The target is a PglD N-terminal domain-containing protein from Thomasclavelia.

Target sequence: MKKLLIIGAGGHGRCCFDIAKRMNLYDTIHFLDDNSNDNYVVGKINDLSKYKNDHDEVFIAIGNNQMRYQLTKKCKEMNLTVTALIDPMSFISPESIIEEGTVIFPFASVESKAVVKEGSIISSNVIIHHDTVIDKFSLIYGHCVIRPKTHIQSFETIGSSMVIDRKNIIEERG

Starting minibinder sequence: MSDEDDEYEESNDAQDVFSELLVEDLEKDAAAGKLDEEMLEAARKFIALFEEFKKTKDPKEKRKIARQMNRVVKYIFKLARR

In silico complex, binder last:
């Protein structure tokens, strides 16, 4: 079984820890955090290089989308394996795609041909309907319904209990 | 209530690490000529705030600077998506 290093031991980090435990893929799960006294915290975030060789995978449990992006980029530049955490109580279509760095919380659903791109957070009881794209480093708070064929842009945050209709992605970079 | 406010009150070490990484990226892109004038202005503003953040000792004042920094970061990422 593998060893997991979770960056961030706040409330979100502890939820990710519980998900990782339920996945039953890890015999060791540790945190890096700067101000937590949790029993599983082994060091500070700035000490990542000190602990990287003792772990097989890393997960960035930081709620801020931009911070999560930058730390993910750092980990990849260090040749660390950034993993996805998918709660066993979630319902994931075999035709969907879940990219690395993403976490899927309990009771979330990801339907056929939906794509959840890198580093996104899909909170409890979120329904991602078929053919929807959740673009990179987005946060979908609990109880949201993302209707079919919707495209949520990167670095978006969708508040709790929203129903989101189809969007056209207008991201133009000359 | 937005969890966004709670995120901004996280560790000063996390803010420091994130900000160093962002400055490194902005400086590389500027040197490569990849930033338009609007992005260059935002990058300069962020770098100035980060220098002030690093020099500030009072945790309350550091948090005020960090909130300003994070607003600029959101703007930078919005510009990058254009």
């Amino acid at each position: 079984m593998k060893k997991l290093l979770i960056i961030g031991a706040g409330g979100h980090g502890r939820c990710c820890f519980d998900i990782a435990k339920r996945m039953n893929l890890y015999d060791t799960i540790h945190f890096l955090d700067d101000n937590s006294n949790d029993n599983y915290v082994v060091g500070k975030i700035n000490d990542l290089s000190k602990y990287k060789n003792d772990h097989d995978e890393v997960f960035i449990a930081i709620g801020n989308n931009q911070m999560r992006y930058q730390l993910t980029k750092k980990c990849k530049e260090m040749n660390l394996t950034v993993t996805a955490l998918i709660d066993p109580m979630s319902f994931i279509s075999p035709e969907s795609i879940i990219e690395e760095g993403t976490v899927i919380f309990p009771f979330a659903s990801v339907e056929s041909k939906a794509v959840v791109k890198e580093g996104s957070i899909i909170s409890s009881n979120v329904i991602i309907h078929h053919d929807t794209v959740i673009d990179k480093f987005s946060l979908i708070y609990g109880h949201c319904v993302i209707r079919p064929k919707t495209h949520i842009q990167s670095f978006e945050t969708i508040g709790s209990s929203m129903v989101i209709d189809r969007k056209n992605i207008i991201e133009e970079r000359g | 209530m937005s969890d966004e406010d709670d995120e901004y009150e996280e560790s000063n070490d996390a803010q420091d690490v994130f900000s160093e990484l962002l400055v490194e990226d902005l400086e590389k892109d500027a040197a490569a000529g990849k930033l338009d004038e609007e992005m260059l202005e935002a990058a300069r503003k962020f770098i100035a705030l980060f220098e002030e953040f690093k020099k500030t000792k009072d945790p309350k004042e550091k948090r005020k600077i960090a909130r300003q920094m994070n607003r600029v970061v959101k703007y930078i990422f919005k510009l990058a998506r254009r």

All structures and mutation effects described here are computational predictions, not measurements.

The first variant, D3F, is predicted to be neutral. In a binder loop, Asp3 only grazes the target's Tyr141. The pose shifts with phenylalanine, but the ring merely brushes the target's Ser160, so the starting sequence remains the working design.

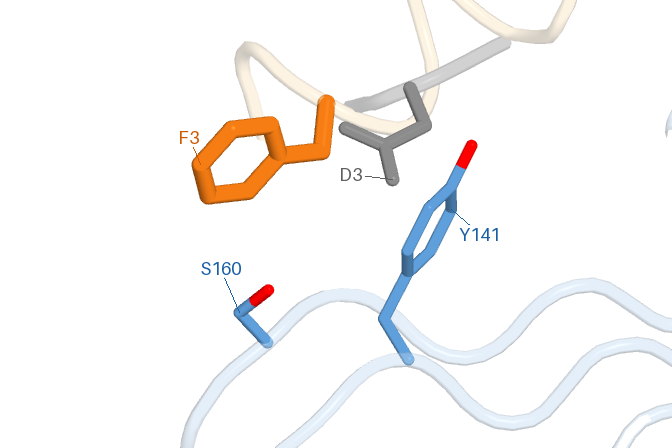
D3F near target Tyr141 and Ser160, with the old binder laid onto the new pose, the old side chain gray, the new one orange and target residues blue. Dashes in these pictures mark polar contacts in a single prediction; the text goes by what most predictions agree on, which may be fewer bonds.

D13K scores below the working design. Asp13, in the binder's first helix, lies against the target's like-charged Asp34 and forms a salt bridge with its Lys44. Lysine might relieve one repulsion while creating another, but this variant yields no reliable pose from which to judge.

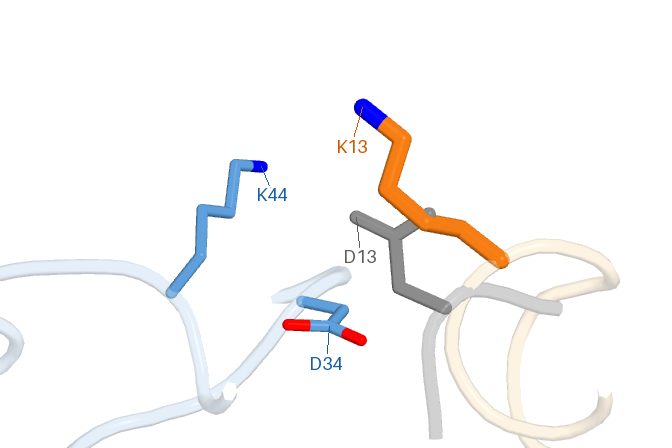
D13K with target Asp34 and Lys44.

L21I is predicted to be deleterious. Further along the first helix, Leu21 rests against the target's Gln70 and Lys74, whereas isoleucine hardly reaches Gln70 and Leu71. Branching closer to the backbone probably makes it a poorer fit. The binder's Ala14 also loses its backbone hydrogen bond to target Asp34.

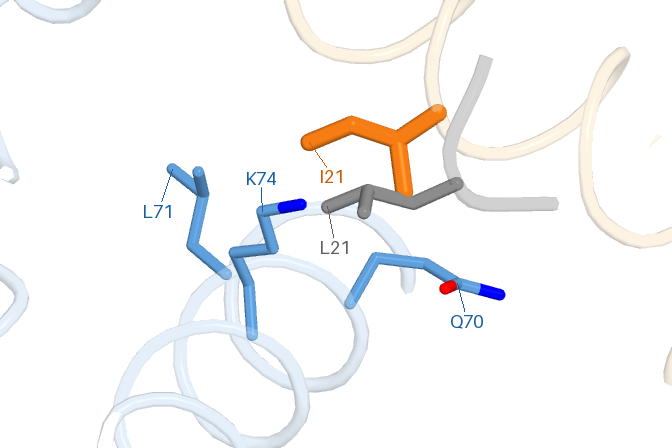
L21I with target Gln70, Leu71 and Lys74.

N12F scores far above the working design and is carried forward. Neither asparagine nor phenylalanine at this first-helix position makes lasting contact with the target, so the benefit seems indirect. The pose shifts: binder Glu10 now meets target Asn64 and hydrogen-bonds to its backbone, and binder Ser11 hydrogen-bonds to target Asp33. These gains may outweigh the loss of the binder's Ala14 hydrogen bond to Asp34 and its Arg81 salt bridge to Glu156.

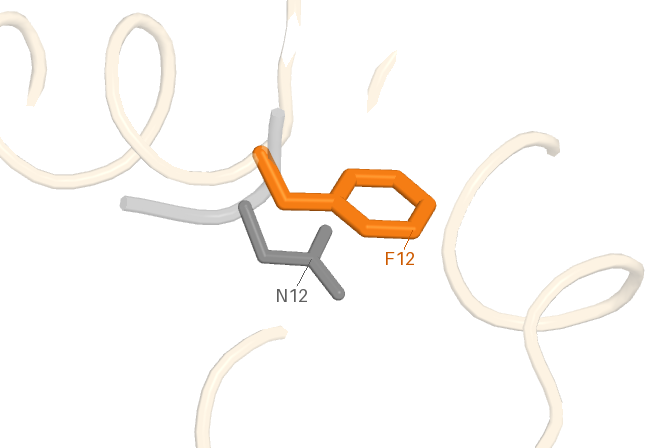
N12F, with no target residue close enough to be drawn.

E52R makes no appreciable difference. The position lies in the binder's second helix, where neither side chain engages the target, which probably explains why a full charge reversal is tolerated.

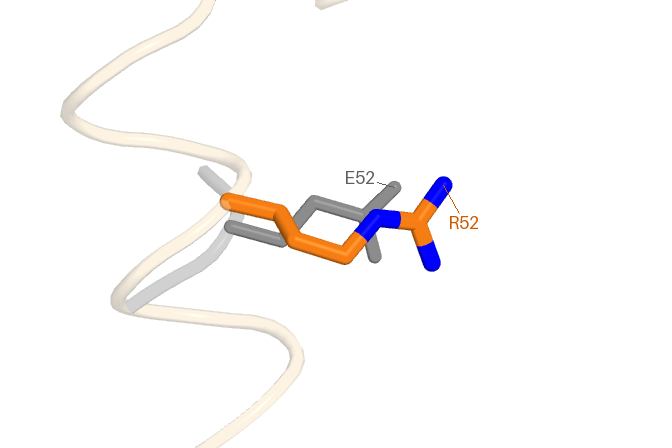
E52R, with no target residue within drawing range.

The mutation E10D is predicted to be deleterious. From the binder's opening loop, Glu10 lies against the target's Ile62, Asn64 and Met67 and hydrogen-bonds to the backbone of Gly63 and Asn64. Aspartate keeps those bonds but no longer packs against Asn64, while binder Tyr8 picks up target Tyr141. With the charge unchanged, glutamate's extra methylene appears to matter for the fit.

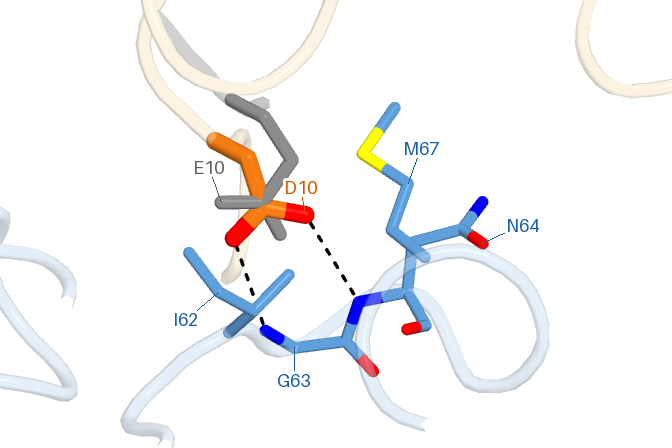
E10D with target Ile62, Gly63, Asn64 and Met67.

S11D scores below the working design. The binder's loop residue Ser11 hydrogen-bonds to the target's Asp33 and touches Asn35. In a shifted pose, aspartate instead settles against Ile62, Gly63 and Asn64, taking up the kind of backbone hydrogen bonds that Glu10 makes. Binder Glu10 loses Ile62, and binder Tyr8 leaves His12 and Gly63. A carboxylate likely suits Asp33 poorly and competes for its neighbor's site.

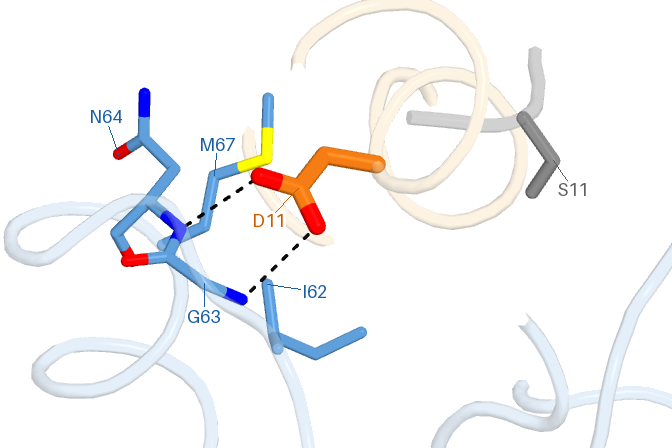
S11D with target Ile62, Gly63, Asn64 and Met67, the old binder laid onto the new pose.

V17T is predicted to be strongly deleterious. Val17, on the binder's first helix, nestles against the target's Ile45 and Asn46, while threonine only skims them and Asp34. The binder's Glu10 packing with Asn64 and Ser11 bond to Asp33 also disappear. The two side chains are similar in shape, which suggests that this spot needs a nonpolar methyl where threonine puts a hydroxyl.

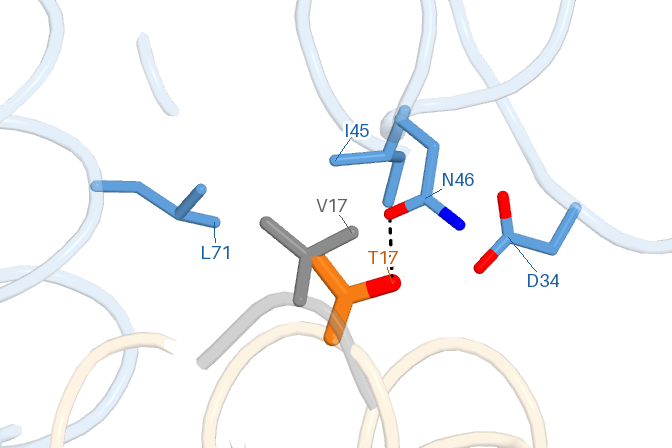
V17T with target Asp34, Ile45, Asn46 and Leu71.

D13R falls far below the working design. Here the binder's Asp13 sits near the target's acidic Asp33 and Asp34, but it also fits against Asp34 and Ile45 and hydrogen-bonds to the Ile45 backbone. Arginine forms a salt bridge with Asp33 and touches Gly10, yet gives up the Ile45 contacts. The pose moves, and binder Tyr8 and Glu10 lose contacts too. An attractive charge pair apparently cannot make up for the disrupted fit.

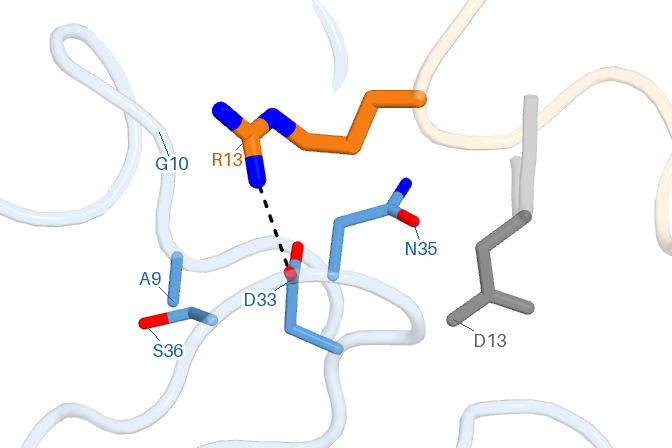
D13R with target Gly10, Asp33 and Asn35, the old binder laid onto the new pose.

V23I is predicted to be neutral. Although it belongs to the binder's first helix, this position has no sustained target contact with either residue, so the added carbon has little to act on.

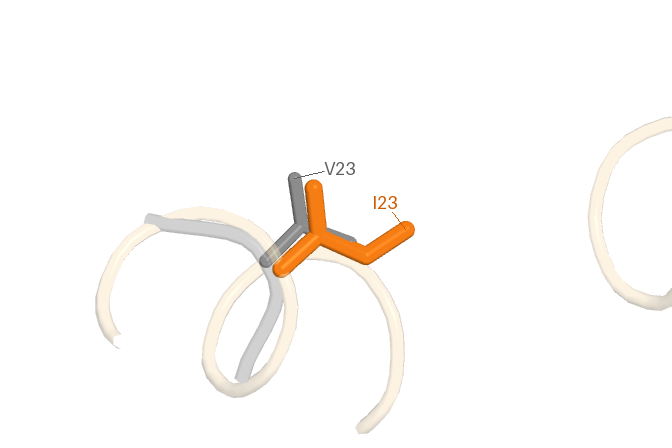
V23I, with no target residue near enough to show.

With D25K, the design scores far lower. The binder's Asp25, in the first helix, forms a salt bridge with the target's Lys73. Lysine would bring like charges together, a plausible cause, although no dependable pose emerges to confirm it.

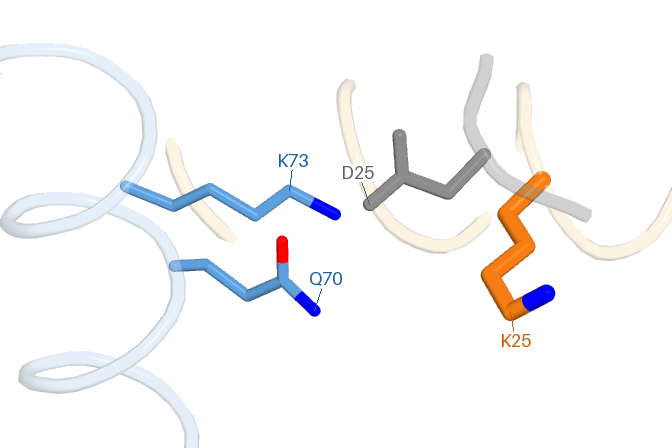
D25K with target Gln70 and Lys73.

V73A is predicted to be beneficial and joins N12F in the working design. Val73, in the binder's third helix, presses on the target's Gln66. Alanine makes only slight contact there, and the binder's Lys74 now lies against Gln66, while its Arg81 loses a hydrogen bond to the Ser154 backbone. The smaller side chain may let the helix settle more comfortably around Gln66.

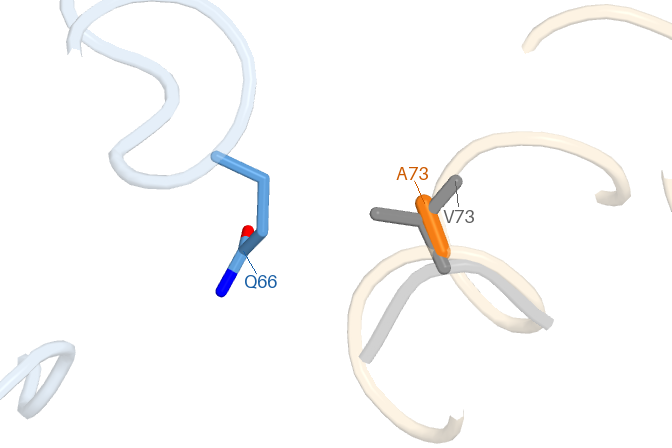
V73A with target Gln66.

F77L scores about level with the working design and is not kept. On the third helix, Phe77 contacts the target's Gln66, Tyr69 and Phe155, and leucine retains all but Tyr69. Other contacts are traded: the binder's Ala73 backbone gains a hydrogen bond to Gln66, for example, while its Lys74 and Arg81 lose their packing. A sizable hydrophobic side chain seems sufficient, aromatic or not.

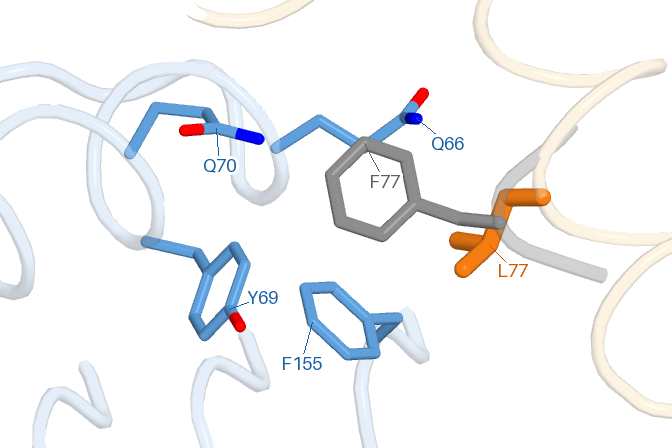
F77L with target Gln66, Tyr69, Gln70 and Phe155.

D13R, now on the background containing V73A, is predicted to be strongly deleterious. The binder's Asp13 lies against target Asp34, Lys44 and Ile45, with hydrogen bonds to the backbone of Ile45 and Asn46. Arginine keeps only the Asp34 contact. As the pose shifts, binder Glu10 loses its bonds to the Gly63 and Asn64 backbone, and renewed binder Arg81 contacts with Ser154 and Glu156 do not compensate. Aspartate can accept hydrogen bonds from backbone amides, which neither lysine's nor arginine's side chain can do.

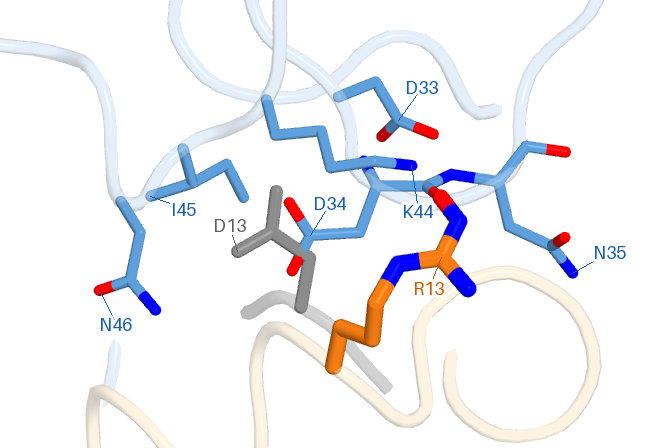
D13R with target Asp33, Asp34, Lys44, Ile45 and Asn46.

K78R leaves the prediction essentially unchanged. Neither basic residue at this third-helix position holds a contact with the target. The binder's Arg81 recovers its hydrogen bond to the target's Ser154 backbone, without any clear benefit.

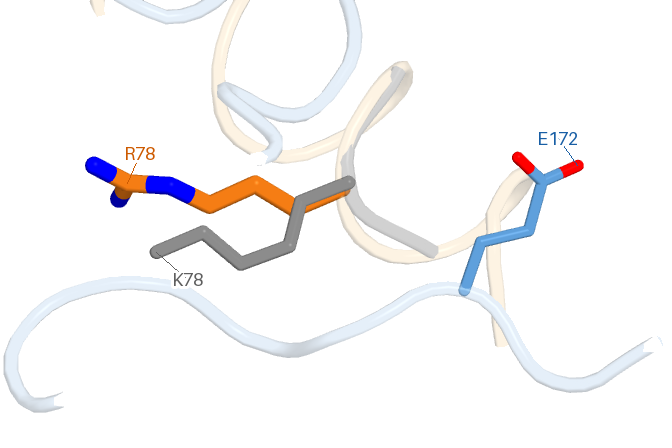
K78R with target Glu172.

L21Q scores below the working design. The binder's Leu21 spans the target's Gln70 and Lys74, but glutamine keeps only Gln70, even as binder Val17 picks up Leu71 and Lys74. Like isoleucine, it loses the Lys74 contact, suggesting that leucine's shape and nonpolar tip suit the hydrocarbon portions of these polar target side chains.

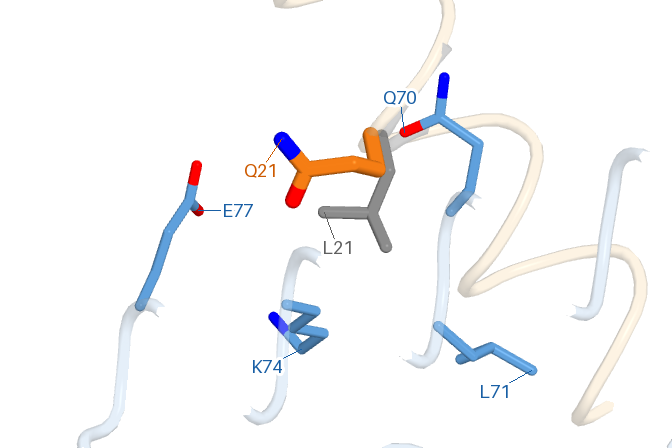
L21Q with target Gln70, Leu71, Lys74 and Glu77.

D3E is predicted to be neutral. The binder's Asp3 is now only in glancing contact with the target's Gly159 and Ser160, and glutamate has no regular partner. Binder Tyr8 gains a contact with target Leu139, to no evident effect. As with phenylalanine, position 3 appears peripheral.

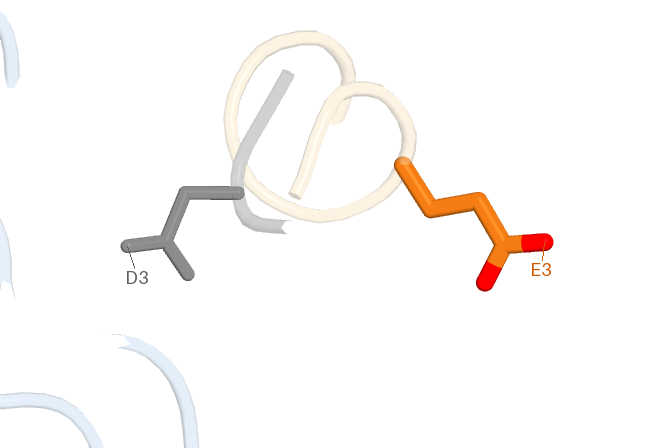
D3E, with the old binder laid onto the new pose and no target residue close enough to be drawn.

D25K, on the background containing V73A, scores far below the working design. The binder's Asp25 hydrogen-bonds to target Gln70 as well as pairing with Lys73, and lysine holds neither. The binder's third helix also loosens, with Lys74 leaving Gln66, Phe77 leaving Tyr69 and Arg81 leaving Phe155. The salt bridge may help position the binder well beyond its immediate surroundings.

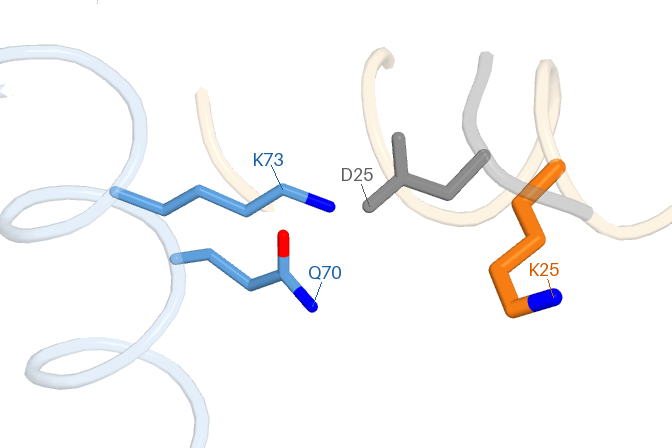
D25K with target Gln70 and Lys73.

The best design overall carries N12F and V73A. It scores far above the starting sequence, and its interface is predicted with confidence.

Final sequence: MSDEDDEYEESFDAQDVFSELLVEDLEKDAAAGKLDEEMLEAARKFIALFEEFKKTKDPKEKRKIARQMNRVAKYIFKLARR

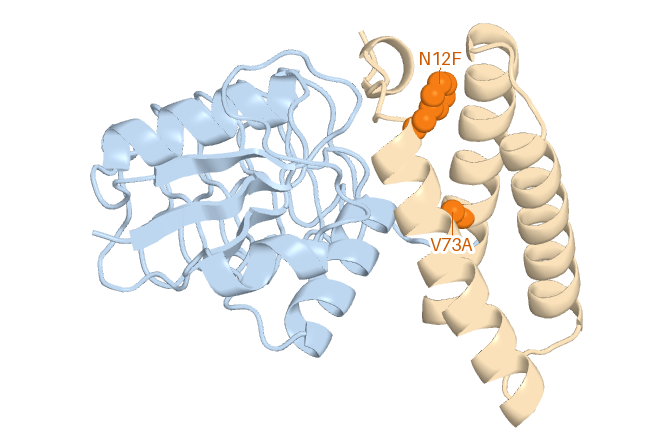
The final complex, with the target pale blue, the binder pale orange and the side chains that differ from the start as orange spheres.

Against this target, the predictions favor an interface carried by the binder's opening loop and first helix. Binder position 10 prefers glutamate to the shorter aspartate for fitting against target Asn64, and serine at 11 supplies a hydrogen bond to target Asp33. Aspartate is favored at 13, for the target backbone at Ile45 and Asn46, and at 25, for target Gln70 and Lys73. Between these polar anchors, the preferred residues are nonpolar: valine at 17 against target Ile45, and leucine at 21 against target Gln70 and Lys74. Binder Phe18 also covers target Met67, though it was never varied.

On the binder's third helix, the predictions favor a small residue at 73 beside target Gln66 and accept either phenylalanine or leucine at 77. Phenylalanine at 12 helps, apparently by changing the pose, while positions 3, 23, 52 and 78 are indifferent to the mutations tried. The changes to avoid are shortening Glu10, putting an acid at 11, making 17 or 21 polar, branching 21 near the backbone, and placing a positive charge at 25 or 13, however inviting the target's acidic residues beside 13 may look.